# Designing a minibinder for an HTH-like domain

The target is an HTH-like domain-containing protein from Actinomycetes.

Target sequence: MSRFQFVADHLHAFEVKWLCALVEVARSSFYAWLAGADGRAAREAADQVLAERIRVVHDEDNTYGAPRITAELNDGVPDGERVNHKRVARVMRSHGIAGYRRRRRENHGG

Starting binder: SPFIPLVTALLTLMGIDPKPVIKEFKKEGYKKDVLIKLVLKALSKKSKKAAKKFLKAFEEMQQ

A model of the two together, with the target as the first chain:
Amino acid sequence: MSRFQFVADHLHAFEVKWLCALVEVARSSFYAWLAGADGRAAREAADQVLAERIRVVHDEDNTYGAPRITAELNDGVPDGERVNHKRVARVMRSHGIAGYRRRRRENHGG
Amino acid sequence: SPFIPLVTALLTLMGIDPKPVIKEFKKEGYKKDVLIKLVLKALSKKSKKAAKKFLKAFEEMQQ
Repeated sequence: MSRFQFVADHLHAFEVKWLCALVEVARSSFYAWLAGADGRAAREAADQVLAERIRVVHDEDNTYGAPRITAELNDGVPDGERVNHKRVARVMRSHGIAGYRRRRRENHGG
Repeated sequence: SPFIPLVTALLTLMGIDPKPVIKEFKKEGYKKDVLIKLVLKALSKKSKKAAKKFLKAFEEMQQ
């Protein structure tokens, strides 16, 4: 548990300035941490929405990896609204979505 | 009392088992002065610097 999380967990019962003094953090640093936490929560929610979109494409063909899923998601989408394949890959990894091969190729040189 | 969750979290953050402190606090009738003394004693065993910081914070709270 971080010192900032300690302040956030108890601010309803104690003054923020007192809690910050107790764990030796600046109030400005705590508020900057909160703003980042709000941004992280918003990004996590957006990632969940993207994960559902990825699952729809992946359920149609579970051999698709991130580049192919990204192409499918971006089909017919304006450039300003397109998703980046690195973000798709990250979301797939964090949500347990993998591109499976339908079968292994037989080795010929081995 | 909001002090139980606070002290539990603070001692845990400092690597100190809060259970003996909370048990004695409850046994003594939930008196804040007793809790402060128990926390200071526990912190002093780990770090006298941490105990002094805690005491200073509580003195500022009383102002």

Every structure and binding effect here comes from a prediction model, so each is at best an informed guess rather than a measurement.

## The tip of helix 4 and the face of helix 1

Q: Step 1 makes E60S in the binder's helix 4. What happens?

A: The predicted stability of the complex is essentially unchanged. E60 has no consistent partner and serine only grazes target W18, so little is traded. The starting design remains the baseline.

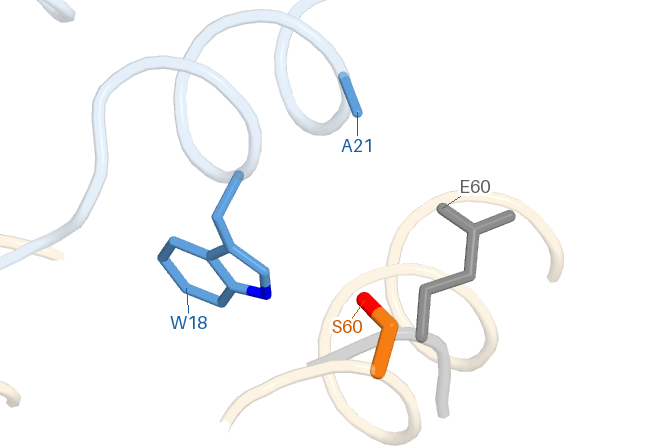
E60S near target W18 and A21, with the old side chain gray, the new one orange and target residues blue. Dashes in these pictures mark polar contacts in a single prediction; the text counts only contacts that most of the models share.

Q: How does L10I, in helix 1, compare?

A: It is less likely to bind, by the model, and is dropped. Leucine rests against target F6 and L22, whereas the variant cannot be placed reliably. Isoleucine is similarly hydrophobic, so shape may be the difference.

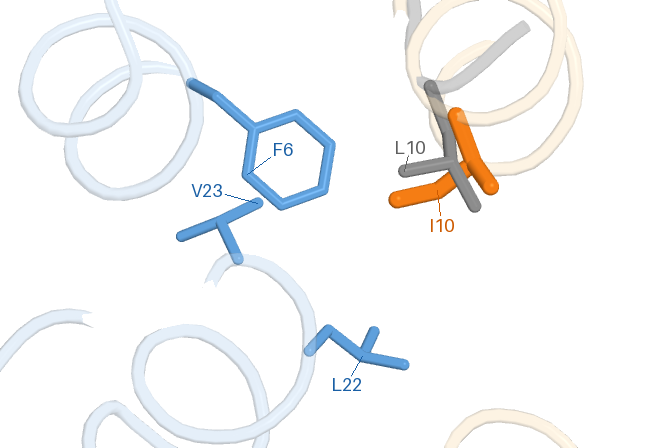
L10I beside target F6, L22 and V23.

Q: What follows from combining L6A, L10E and K53H?

A: The set is predicted to destabilize the complex greatly and is discarded. Binder L6 lies among target F6, H10, F14 and W18, and binder K53 forms a salt bridge with target E24. Shrinking L6, charging position 10 and weakening that ion pair could each contribute.

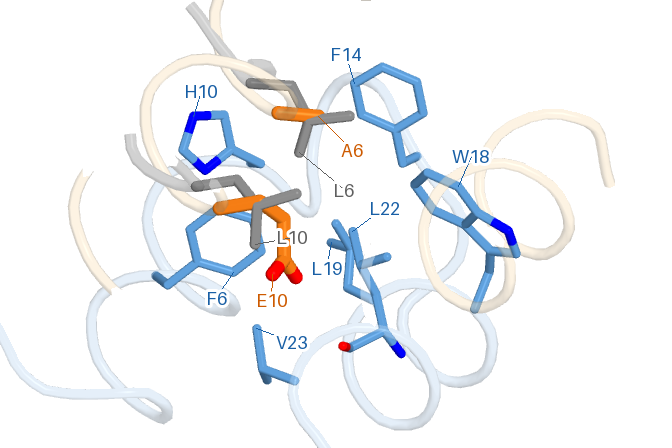
L6A and L10E, laid onto the earlier pose, with target F6, H10, F14, W18 and L22.

Q: Step 4 tries L13G in helix 1. What is the effect?

A: By the model, binding becomes far less likely, so leucine stays. It touches target M1, and without it no dependable arrangement emerges. Glycine offers no side chain and may also loosen the helix.

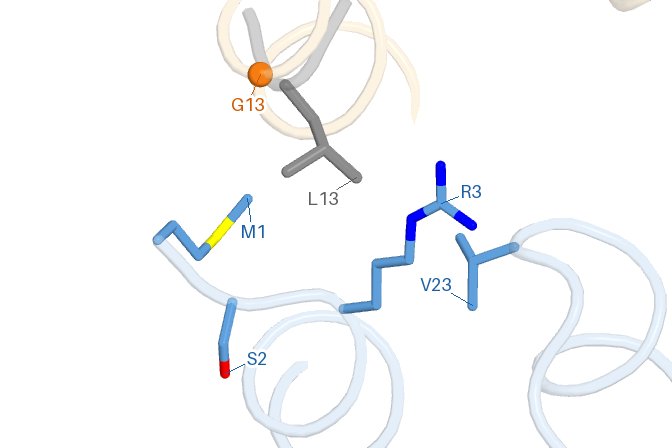
L13G, laid onto the earlier pose, near target M1, R3 and V23.

Q: How do F3Y, L6F and K53D fare together?

A: They are predicted to destabilize the complex and are not kept. Binder F3 normally meets target F14, but the variant's contacts are uncertain. Phenylalanine may crowd the site around binder L6, and aspartate may repel target E24.

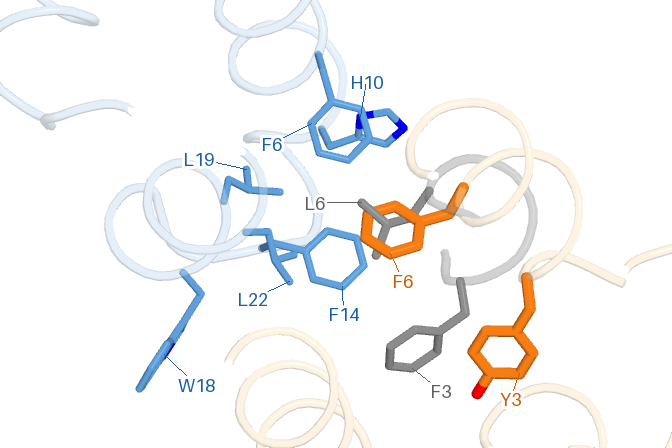
L6F and F3Y with target F6, H10, F14 and W18.

Q: What does A9L do in helix 1?

A: The variant is much less likely to bind, by the model, and is set aside. Alanine sits against target M1 and F6, while leucine leaves the binder's placement unresolved. Its branched bulk may not fit there.

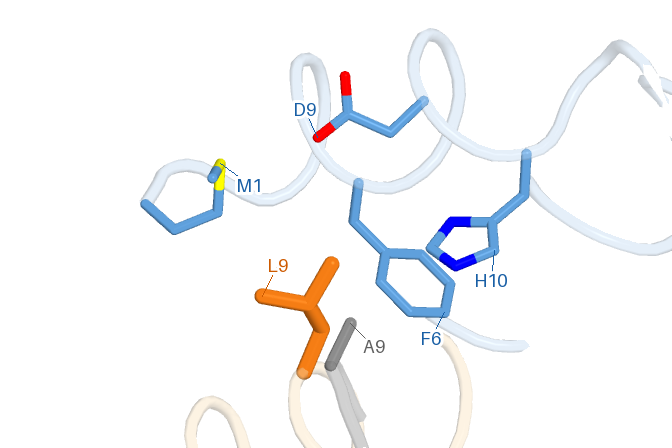
A9L near target M1, F6, D9 and H10.

Q: Step 7 takes F3Y alone. What changes?

A: The likelihood of binding is about level, by the model, and the baseline stands. Either aromatic ring lies against target F14. This suggests that the loss in step 5 involves L6F, K53D or the combination.

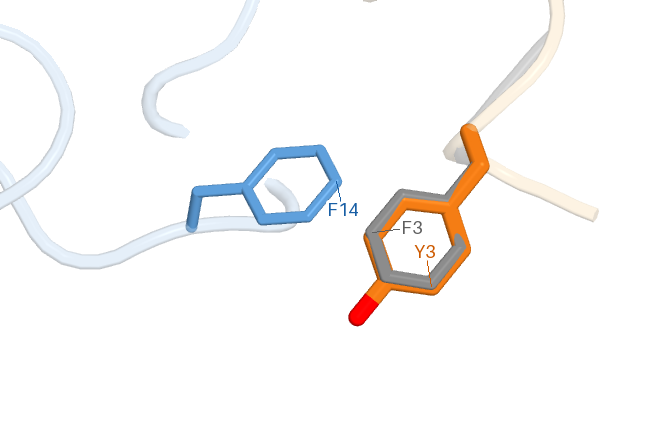
F3Y beside target F14.

## Helix 4 beside target E24

Q: What comes of K53R?

A: It is predicted to stabilize the complex and becomes the baseline. Arginine keeps lysine's contact and salt bridge with target E24 and adds a hydrogen bond to the backbone of target L22. Its guanidinium group has several donors, which probably lets it serve both partners.

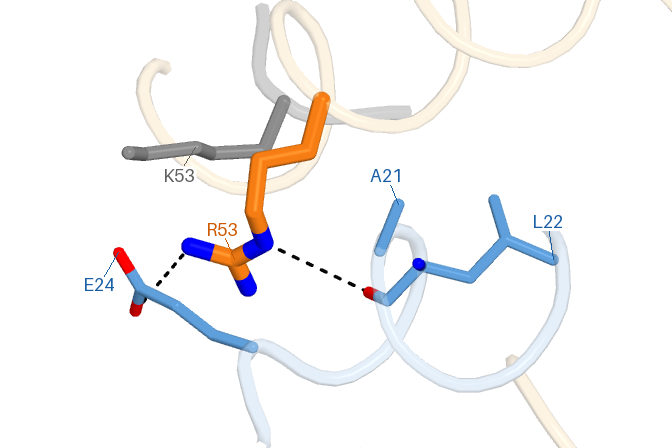
K53R with target A21, L22 and E24.

## Helix 1 along target F6 and H10

Q: Step 9 combines L6I, L13E and K49E. How does it do?

A: A large destabilization of the complex is predicted, so none is kept. In this baseline, binder L6 meets target F6, H10, F14 and L22, and binder L13 meets target M1 and R3. K49, in helix 4, has no regular partner, making the two leucine substitutions the likelier, though unproven, causes.

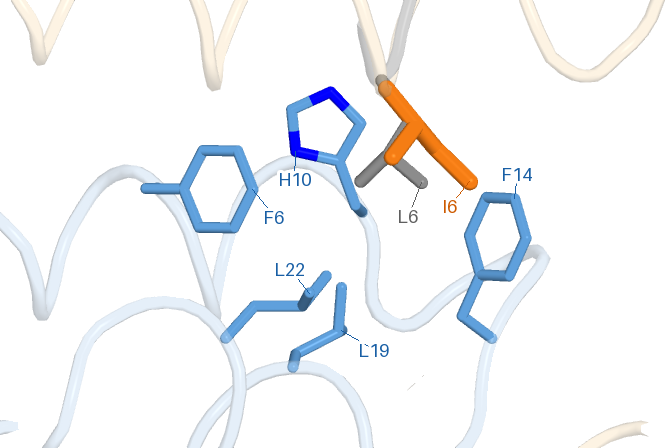
L6I, laid onto the earlier pose, among target F6, H10, F14 and L22.

Q: What about L6W by itself?

A: It is far less likely to bind, by the model, and leucine remains. The variant finds no trustworthy position on the target. Tryptophan is probably too large for the space leucine fills among the target's rings.

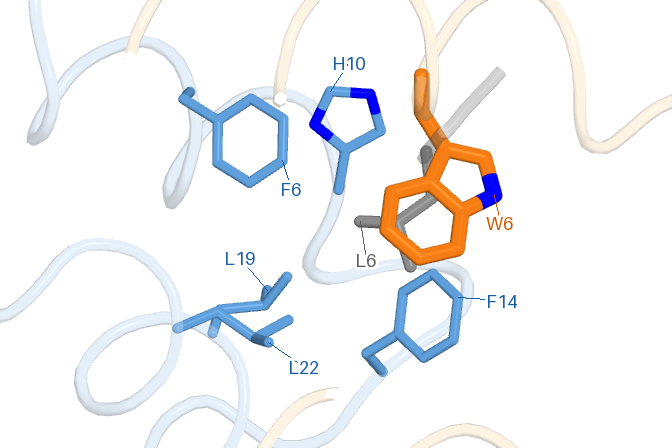
L6W among target F6, H10, F14, L19 and L22.

Q: How does the complex respond to L10S?

A: Serine is predicted to destabilize it severely and is rejected. Binder L10 covers target F6, and the variant has no well-defined interface. A small polar side chain presumably makes a poor cover for an aromatic ring.

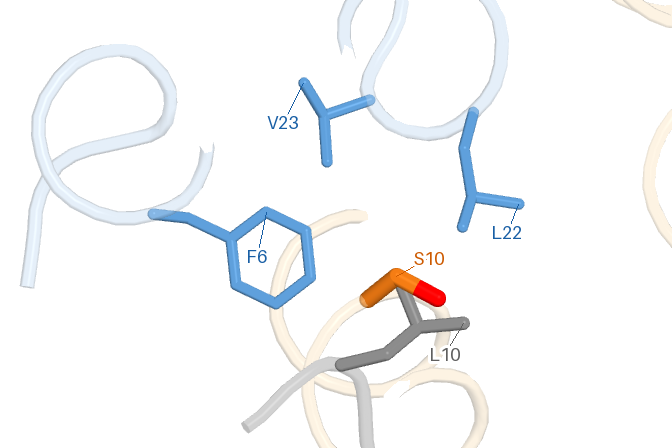
L10S near target F6, L22 and V23.

Q: Step 12 introduces A9D into the binder. What results?

A: The design is more likely to bind, by the model, and becomes the baseline. Alanine here touches only target F6, while aspartate also reaches target M1 and H10, hydrogen bonding to the histidine. That bond, which neither alanine nor leucine can offer, may outweigh repulsion from the target's own nearby D9.

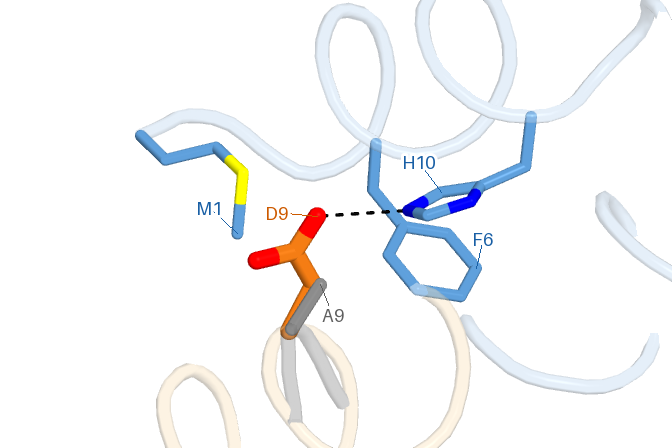
A9D with target M1, F6 and H10.

Q: And L10D, one position along?

A: This substitution is predicted to destabilize the complex sharply, so it is dropped. Leucine's contact with target F6 gives way to an uncertain placement. Burying a carboxylate against that ring is probably costly.

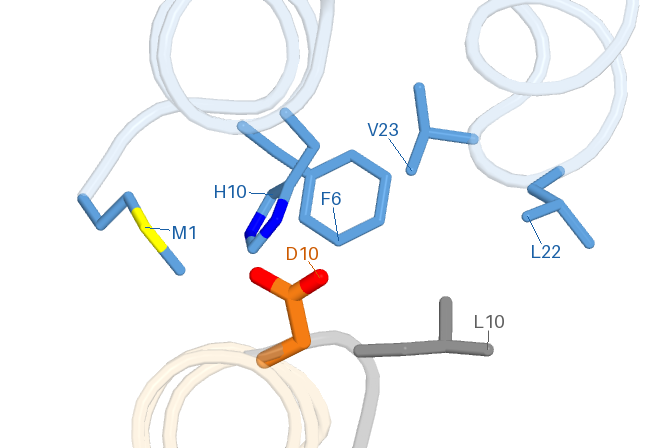
L10D, laid onto the earlier pose, near target F6, H10, L22 and V23.

Q: What is the joint effect of L6S, D9V and R53H in the binder?

A: By the model, the variant is much less likely to bind, and the baseline holds. Serine lacks leucine's hydrophobic bulk, valine cannot hydrogen bond to target H10, and histidine is a short, mostly neutral partner for target E24. Their shares cannot be separated.

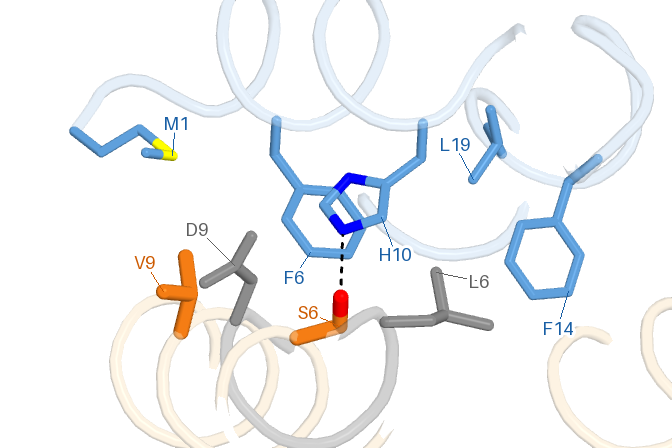
L6S and D9V with target M1, F6, H10 and F14.

## Both helices across the hydrophobic patch

Q: Step 15 brings together L10F, A57F and E60A. Where does that lead?

A: The trio is predicted to stabilize the complex and is carried forward. Binder F10 extends leucine's contact with target F6 to L22 and V23. In helix 4, F57 spans target F14, W18, L19 and L22, where alanine met only L22.

Binder A60 still touches target W18 but loses glutamate's hydrogen bond to it, and binder R53 now leans on target L22. Broader hydrophobic burial plausibly explains the gain, though no single substitution can be credited.

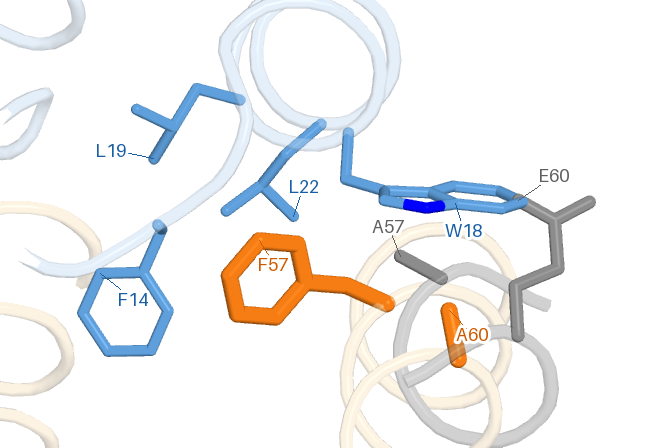
A57F and E60A with target F14, W18, L19 and L22.

Q: What do L13E, F54M and M61Q do to this baseline?

A: They make binding far less likely, by the model, and are discarded. Binder L13 nestles among target M1, R3, F6 and V23, whereas glutamate merely brushes F6. In helix 4, M54 preserves the contact with target L22, while Q61 keeps target F14 but loses W18. The lost contacts suggest positions 13 and 61 as causes, without isolating either.

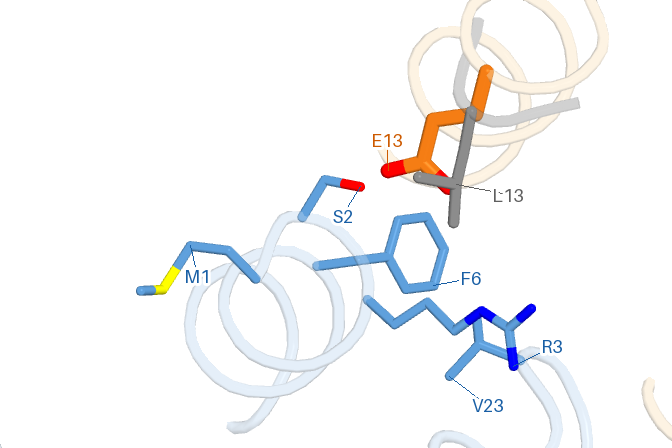
L13E near target M1, R3, F6 and V23.

Q: How does P5V, early in helix 1, turn out?

A: No real change in the complex's stability is predicted, so proline stays. Valine makes fuller contact with target H10 than proline's glancing one, apparently to little benefit.

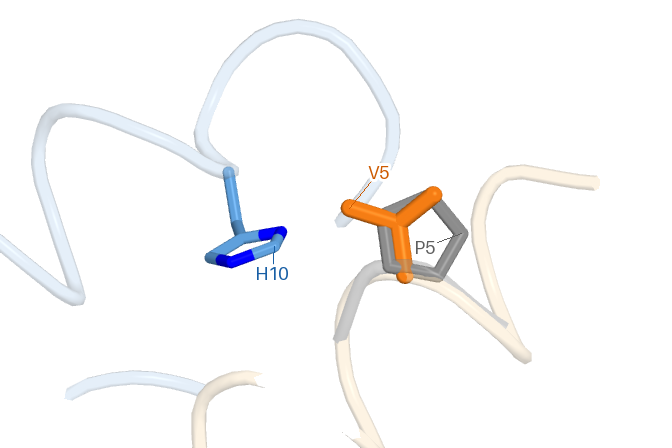
P5V beside target H10.

Q: Step 18 applies F10V, F54L and F57N. What is the outcome?

A: The variant is about as likely to bind, by the model, and the baseline is retained. The binder shifts: its V10 keeps target F6 and L22 but loses V23, and its L54 touches target L22 and E24. Its N57 trades the ring's broad contacts for a hydrogen bond to the backbone of target A21.

Binder L6 and K32 reach target W18, and K32 forms a salt bridge with target E15. Meanwhile, binder D9 slips off target H10, and binder L13 off target R3 and V23. Gains and losses may cancel in this different arrangement.

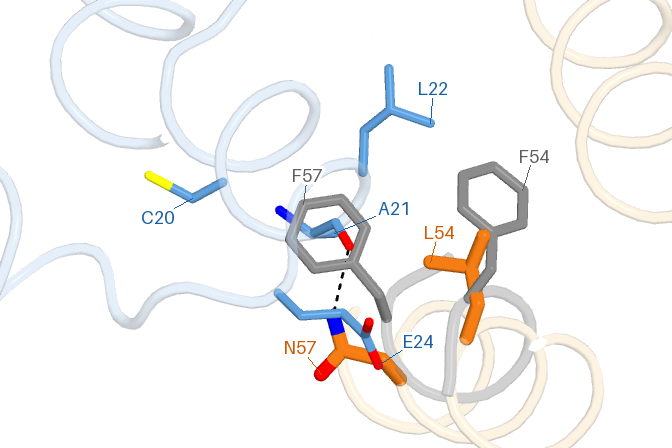
F57N and F54L, with the old binder laid onto the new pose, near target A21, L22 and E24.

## The interface as a whole

The best design comes from step 15 and carries A9D, L10F, K53R, A57F and E60A. By the model, it is far more likely to bind than the starting design, and its interface is predicted with confidence.

Final binder: SPFIPLVTDFLTLMGIDPKPVIKEFKKEGYKKDVLIKLVLKALSKKSKKAAKRFLKFFEAMQQ

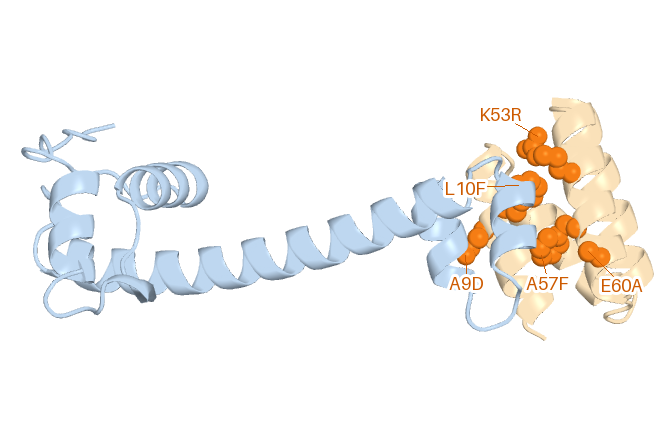
The final complex, with the target pale blue, the binder pale orange and side chains that differ from the start as orange spheres.

The predictions favor a hydrophobic face on helix 1, with leucine at binder positions 6 and 13 and a nonpolar residue at 10, covering target F6 and its neighbors. Phenylalanines at 10 and 57 belong to the best combination, although a shifted arrangement does about as well without them. Binder F54 and M61 add nonpolar cover for target L22, F14 and W18.

Two polar choices are favored individually: aspartate at binder position 9 for target H10, and arginine at 53 for target E24 and the L22 backbone. Binder positions 3, 5 and 60 tolerate the single substitutions tried.

The predictions argue against tryptophan at binder position 6, leucine at 9, serine or aspartate at 10, and glycine at 13. Even isoleucine in place of L10 is disfavored. Other replacements for L6, glutamate at 13, and histidine or aspartate at 53 also look risky, though they appear only in combinations.